# Reshaping a minibinder against a MarR regulator

The target is a DNA-binding MarR family transcriptional regulator from Breznakia, possibly just one domain of it. The site spans several helices and two loops, mixing aromatic and aliphatic side chains with polar groups.

Target sequence: MDVTLIEKCERLSAETNELAFALMRPFYEEYGINYLKLSVLREISKSDSITLNMLANKLSKAAANLSVVITTMEEEGYVKRTRSVNDKRITFIQIDKKGKEISEKSYNYIAEVFDNVLSNGNELDVLVKALEDYRDKLLTAIEK

Starting minibinder, 79 residues: MSKKVKNQVILAGLDAFFSGTEKMRKKAVKKLAEISRDNGVSVSDILAFLESNVDDFSSPVINPRKEYEKIKKKLLKAA

Backbone model:
Amino acid sequence: MDVTLIEKCERLSAETNELAFALMRPFYEEYGINYLKLSVLREISKSDSITLNMLANKLSKAAANLSVVITTMEEEGYVKRTRSVNDKRITFIQIDKKGKEISEKSYNYIAEVFDNVLSNGNELDVLVKALEDYRDKLLTAIEK
Amino acid sequence: MSKKVKNQVILAGLDAFFSGTEKMRKKAVKKLAEISRDNGVSVSDILAFLESNVDDFSSPVINPRKEYEKIKKKLLKAA
Repeated sequence: MDVTLIEKCERLSAETNELAFALMRPFYEEYGINYLKLSVLREISKSDSITLNMLANKLSKAAANLSVVITTMEEEGYVKRTRSVNDKRITFIQIDKKGKEISEKSYNYIAEVFDNVLSNGNELDVLVKALEDYRDKLLTAIEK
Repeated sequence: MSKKVKNQVILAGLDAFFSGTEKMRKKAVKKLAEISRDNGVSVSDILAFLESNVDDFSSPVINPRKEYEKIKKKLLKAA
């Protein structure tokens, strides 16, 4: 095993995350939304039913701090709290109208930016497959 | 600080840490200075609270310690 390649993967992953964030800066400024709020919208869109505690765990945030963020996002119209019909002690966080609109705009912005950078979709298909395979290998190693 | 003030600092702090641009950072830091003024809480107490929560501002996309130092420099200057 060439451990210098493992170290290079770690460096490149960090660098590409920072570059992707930098590409989003004009979007954050234009719409007055930050990285965490957009991350909340993306996480709740992946799940039909998500509670505050589940979301806090997924985002690696203290639930108390995230609760403050969620309350503000509810006031802004991005999310809504919905009680479970079957158990009124359970409150879900769901995307609301403005959250859907800004999420769609963010995906359209990302698509536009990457149409200017990438030659064709095959580059991303290859990268995604390699990353999925690597993730699965890492998960297998952790589960031992 | 009161829980109400702590919540205000968390919100403005998140905007400052994840500002994306210098303009957004400046706006968020200005809000932190206003919180200090409006609630009679020292800038030092605000900064100590932000530092103690620095792990909660972490992400794959920013270095929270680097961002904290930028916020500290600007907030002390604005105070």

Every structure and outcome here is a computed view of the interface, and none comes from the lab. Each step alters the binder that is the running best at that point.

## F18W, D56L and V61I

What happens with three bulkier hydrophobic residues? The modelled interface deteriorates sharply, leaving no reliable pose. Leucine cannot make the side-chain hydrogen bonds that binder D56 forms with target A62 and N65, which may contribute.

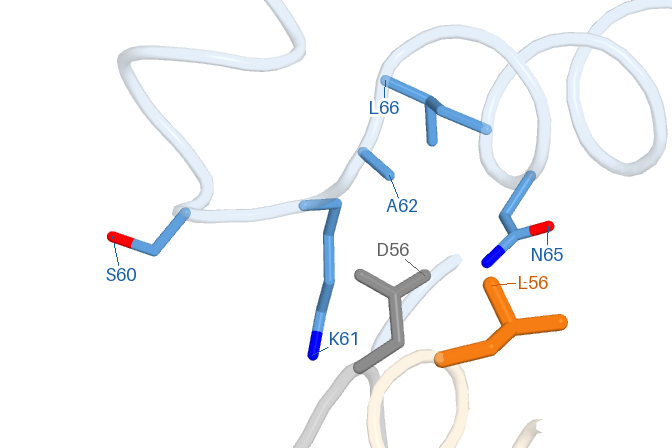
D56L near target K61, A62 and N65, with the old side chain gray, the new one orange and target residues blue. Here and below, any dashes link polar atoms that lie close in one sampled model; a bond that most other predictions lack is treated as absent in the text.

## I10Q, L11E and M24P

Can polar residues and a proline replace three hydrophobic ones? The predicted effect is strongly negative, and the binder's placement becomes uncertain. Glutamate may be a poor substitute for leucine against target V68 and T72, while proline could disrupt the binder's second helix.

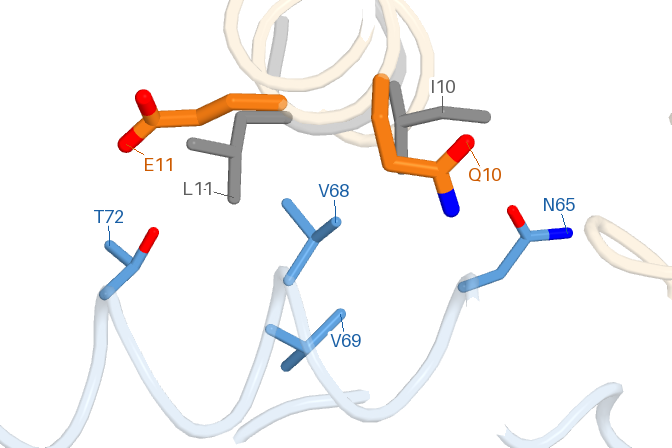
L11E and I10Q beside target N65, V68 and T72.

## I10D, D15T and G20D

What if the binder loses one aspartate and gains two? This is expected to hurt badly, and no dependable pose emerges. The original residues meet target N65, N34 and R25, respectively, so any of three contact points could be disturbed.

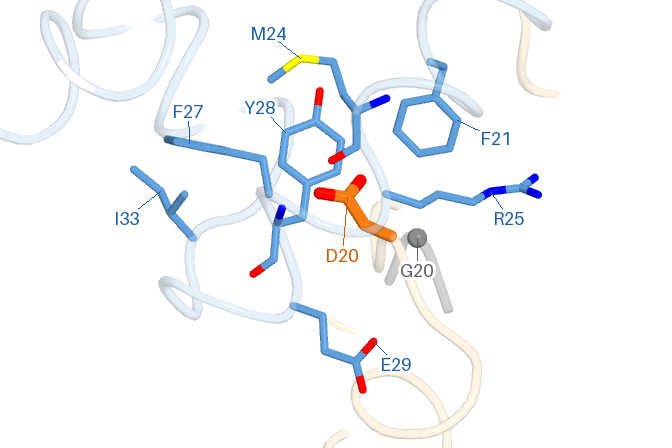
G20D, overlaid on the earlier pose, near target F21, R25 and Y28.

## D56W, P60L and V61R

Do larger residues suit the binder's third helix and the following loop? They are predicted to weaken binding. The tryptophan reaches target L36 and L66 but gives up a hydrogen bond to target N65, and binder G20 loses its backbone bond to target R25.

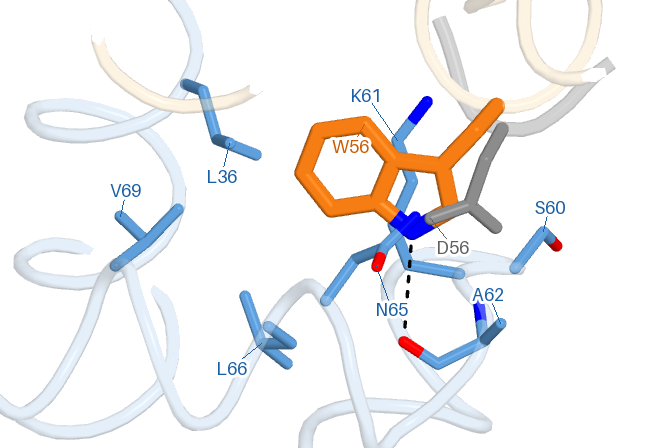
D56W among target L36, K61, A62, N65 and L66.

## L11H and V61L

How does a histidine fare alongside a slightly longer loop residue? The modelled interface deteriorates greatly. Histidine trades packing against target V68 for a hydrogen bond to target K37, and leucine adds contact with target N17. These modest shifts do not explain so large a decline.

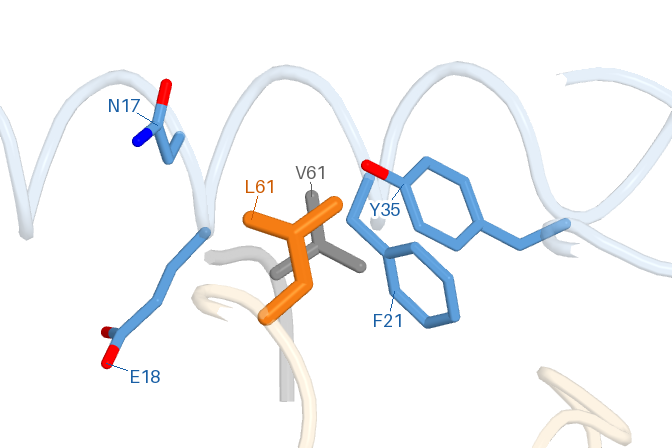
V61L beside target N17, F21 and Y35.

## N7S, I10F and L14W

Can the binder's first helix take a serine and two aromatic rings? The combination is predicted to weaken binding substantially. Tryptophan adds contacts with target N65 and V69, but binder L11 leaves target T72 and binder I62 leaves target F21. The bulk may shift how the binder sits.

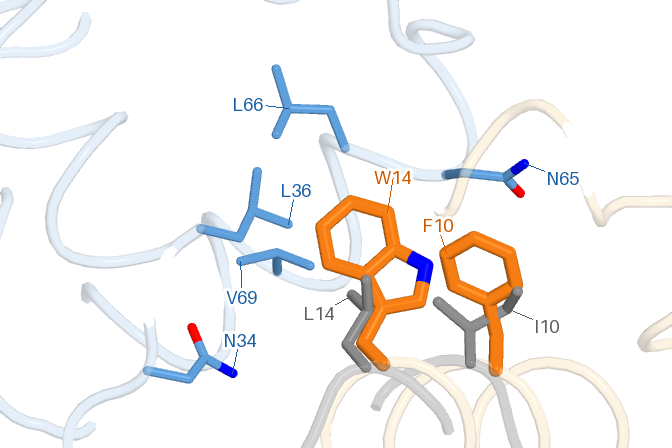
L14W and I10F facing target L36, N65 and V69.

## N53Q and K77E

What do a longer amide and a charge reversal bring? The modelled interface improves, and this variant replaces the starting design as the running best. Glutamine keeps the hydrogen bond to target N65, perhaps at a more comfortable reach. Binder position 77 has no consistent target contact before or after, so the cause remains unclear.

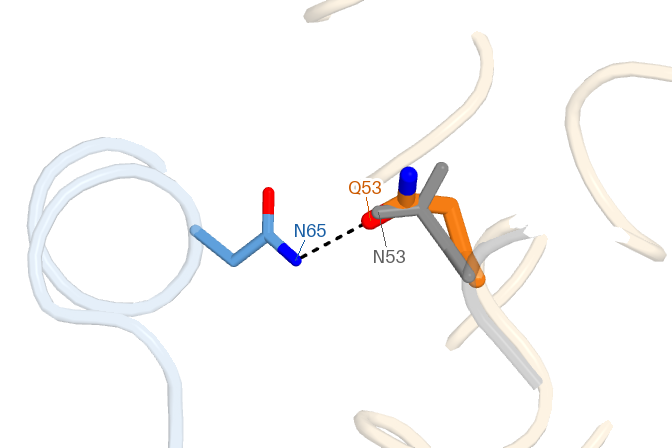
N53Q next to target N65.

## N7D, L14S and G20A

What follows from a more polar first helix and an extra methyl group in the next loop? The predicted effect is positive, and all three substitutions carry forward. Alanine keeps the backbone hydrogen bond to target R25 and now nestles against target F21, R25 and Y28. That may outweigh serine's much lighter contact with target L36, while the aspartate stays against target V68.

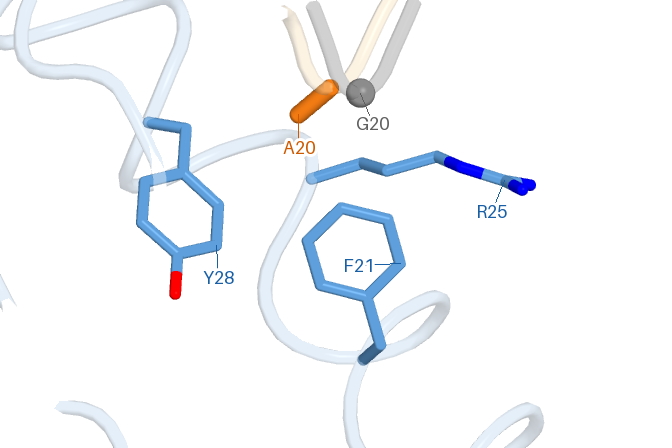
G20A with target F21, R25 and Y28.

## F18H, D56E and S58H

How are two histidines and a longer acid received? They are expected to hurt considerably. The hydrogen bonds survive, but binder residue 18 stops packing against target Y35, and binder residue 56 against target K61. Close fit may matter as much as polar pairing here.

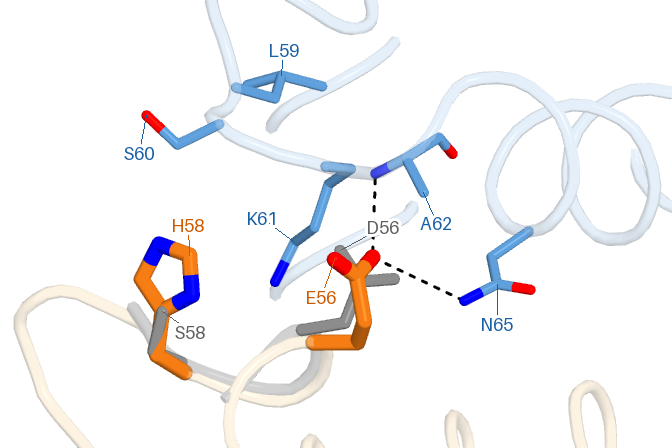
D56E and S58H near target S60, K61, A62 and N65.

## I10M and F18D

Can methionine and aspartate stand in on the first helix? The modelled interface deteriorates. Methionine loses contact with target V68. Aspartate hydrogen-bonds to the backbone of target L36, but lacks the ring's packing against target Y35 and L36.

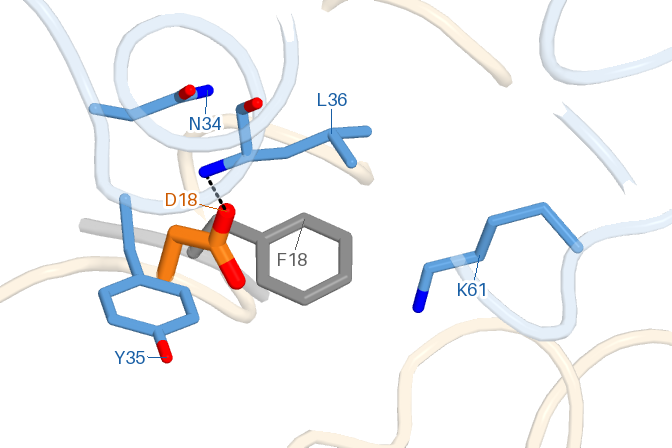
F18D beside target N34, Y35 and L36.

## V61P, P64G and K74L

What if one proline is added, another removed, and a lysine becomes leucine? The set is predicted to strengthen binding and joins the running best. The new proline adds target E18 to its contacts, and the backbone of binder P60 gains a hydrogen bond to target Y35. A stiffer loop is a plausible reason, though the other two substitutions, which lack lasting target contacts, could act through the fold.

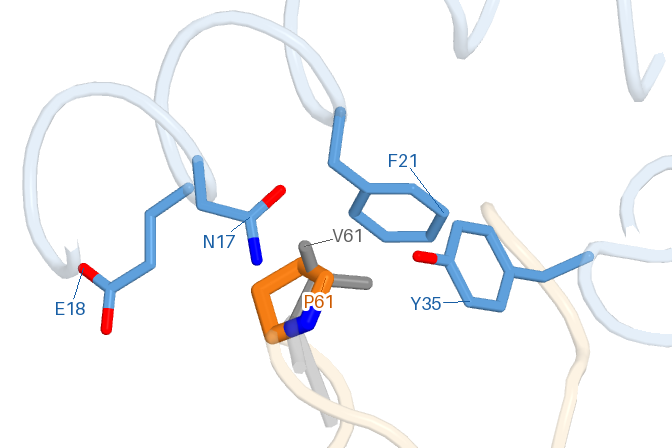
V61P against target N17, E18, F21 and Y35.

## L11F, D15G and T21I

Does the binder accept more hydrophobic bulk plus a glycine? The predicted effect is severely negative, with no trustworthy pose. Glycine removes the side chain that hydrogen-bonds to target N34 and may loosen the first helix, though its share is unknown.

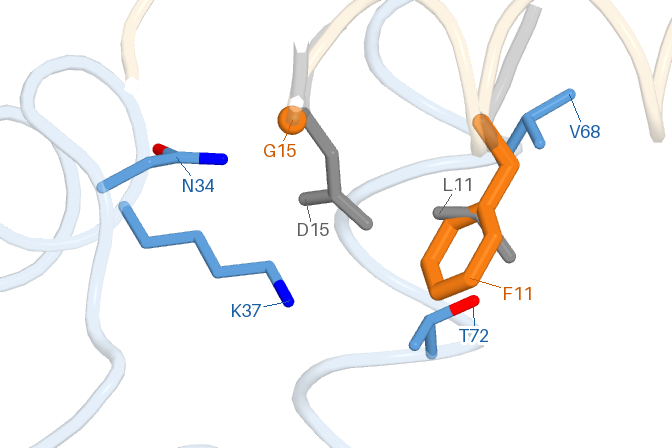
L11F and D15G, overlaid on the earlier pose, near target N34, K37, V68 and T72.

## I10V, F18N and P61A

What happens when three side chains shrink? The modelled interface holds about level, so the running best stays. Valine and asparagine keep their predecessors' contacts, including the backbone hydrogen bond from binder residue 18 to target Y35. Alanine loses target E18 but still meets target N17, F21 and Y35.

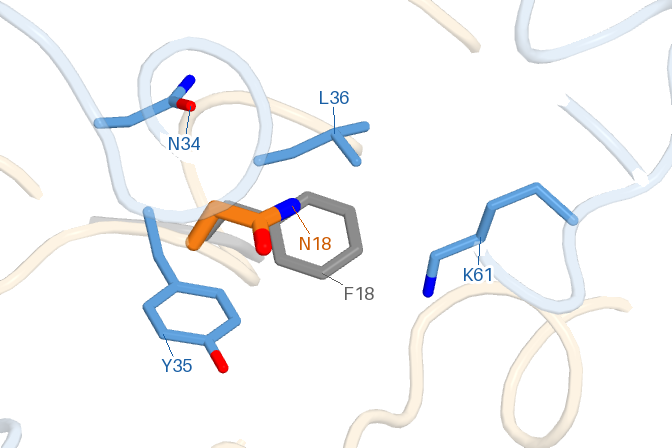
F18N alongside target N34, Y35 and L36.

## D7Y, D56Q and S59D

Does it matter where the binder carries its aspartates? This arrangement is predicted to weaken binding markedly. Glutamine loses hydrogen bonds to target K61 and N65. The new aspartate also gives up serine's bond to target K61, despite its complementary charge.

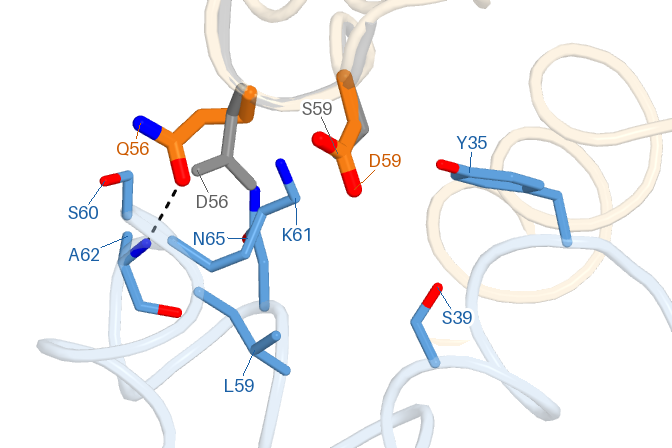
D56Q and S59D around target Y35, K61, A62 and N65.

## I10F, F18Y and S58N

What do an added ring, hydroxyl and amide do? The modelled interface deteriorates steeply. Tyrosine gains a hydrogen bond to target K61, but binder residue 58 loses its own, and binder S59 and P60 lose contacts with target Y35. The binder's loop appears less well seated.

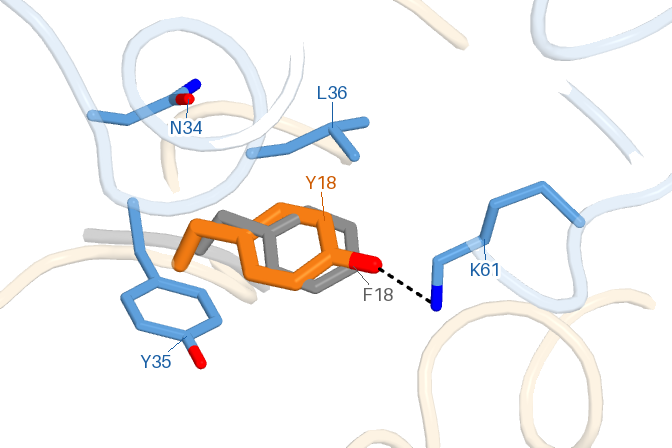
F18Y near target N34, Y35, L36 and K61.

## A20R and P61L

Is there room for longer side chains in both contact loops? The pair is expected to hurt a great deal. Arginine loses the packing and backbone bond with target R25, possibly through crowding or charge repulsion. Leucine gives up target E18 and F21.

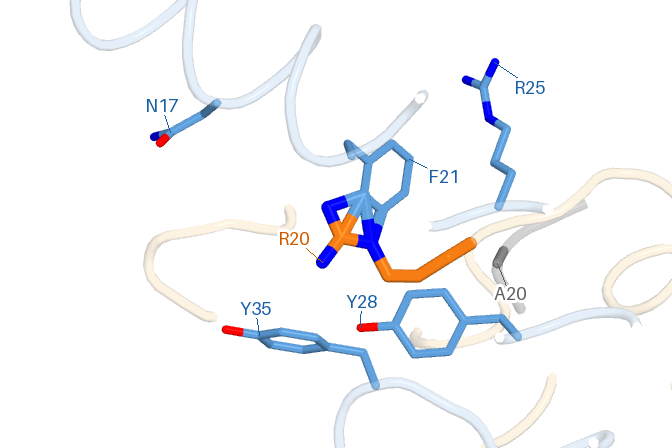
A20R beside target F21, R25 and Y28.

## A20L, S59I and P61Y

How does uncharged bulk fare in those loops? The predicted effect is heavily negative. Leucine preserves alanine's contacts, but tyrosine loses target E18 and Y35. Binder residues 58 and 59 both lose hydrogen bonds to target K61, and a new salt bridge from binder D56 to that lysine apparently cannot compensate.

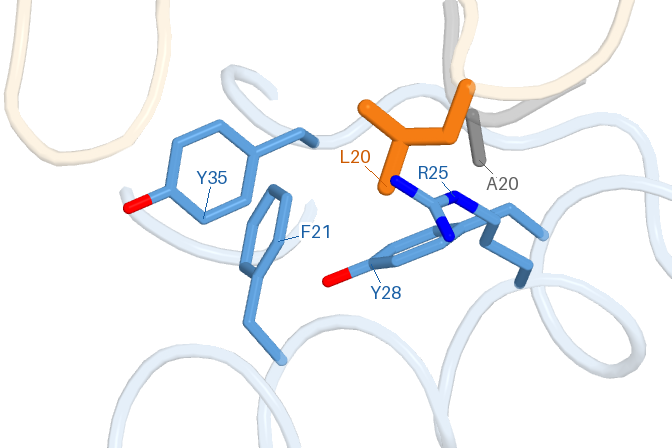
A20L among target F21, R25, Y28 and Y35.

## D56S and P61L

What about shortening one side chain while enlarging another? This is predicted to weaken binding greatly. Serine only grazes target K61, A62 and N65, leucine loses target E18, and binder S59 and P60 shed hydrogen bonds to target K61 and Y35, respectively.

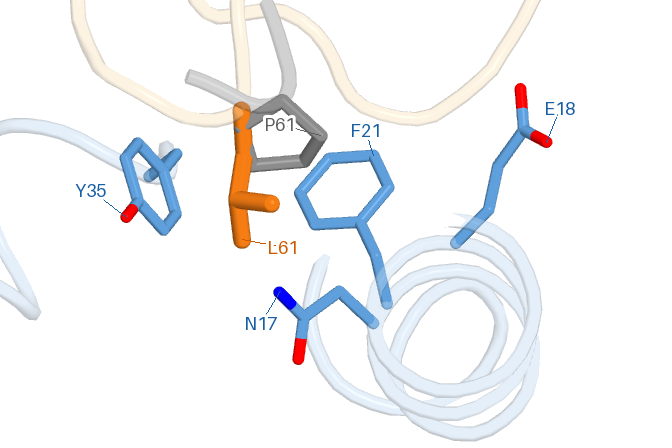
P61L facing target N17, E18, F21 and Y35.

## The final design

The overall best carries N7D, L14S, G20A, N53Q, V61P, P64G, K74L and K77E. Its interface is confidently predicted and greatly improved over the starting model.

Final sequence: MSKKVKDQVILAGSDAFFSATEKMRKKAVKKLAEISRDNGVSVSDILAFLESQVDDFSSPPINGRKEYEKIKKLLLEAA

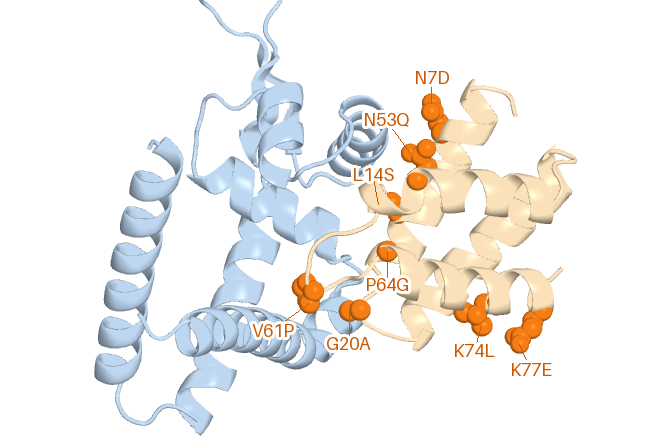
The final complex, with the target pale blue, the binder pale orange and substituted side chains as orange spheres.

## What this target wants from a binder

Because substitutions always come in groups, preferences at single positions are inferences. The predictions favor compact loop residues against the target's aromatic patch of F21, Y28 and Y35: alanine at binder position 20, and proline or perhaps alanine at 61. Larger replacements at either position appear only in designs that fare worse.

Around target K61, A62 and N65, the predictions favor a hydrogen-bond network from binder Q53, D56, S58 and S59. Every variant that replaces binder D56 declines, even with glutamate.

On the binder's first helix, they favor isoleucine or valine at 10 against target N65 and V68, leucine at 11 against target T72, and aspartate at 15 bonding to target N34. Binder position 18 does best when it packs against target N34, Y35 and L36 and pairs with the backbone of that tyrosine, as both phenylalanine and asparagine can. The models argue against aromatic bulk at binder positions 10, 11 and 14, and against gaining new contacts at the cost of established hydrogen bonds.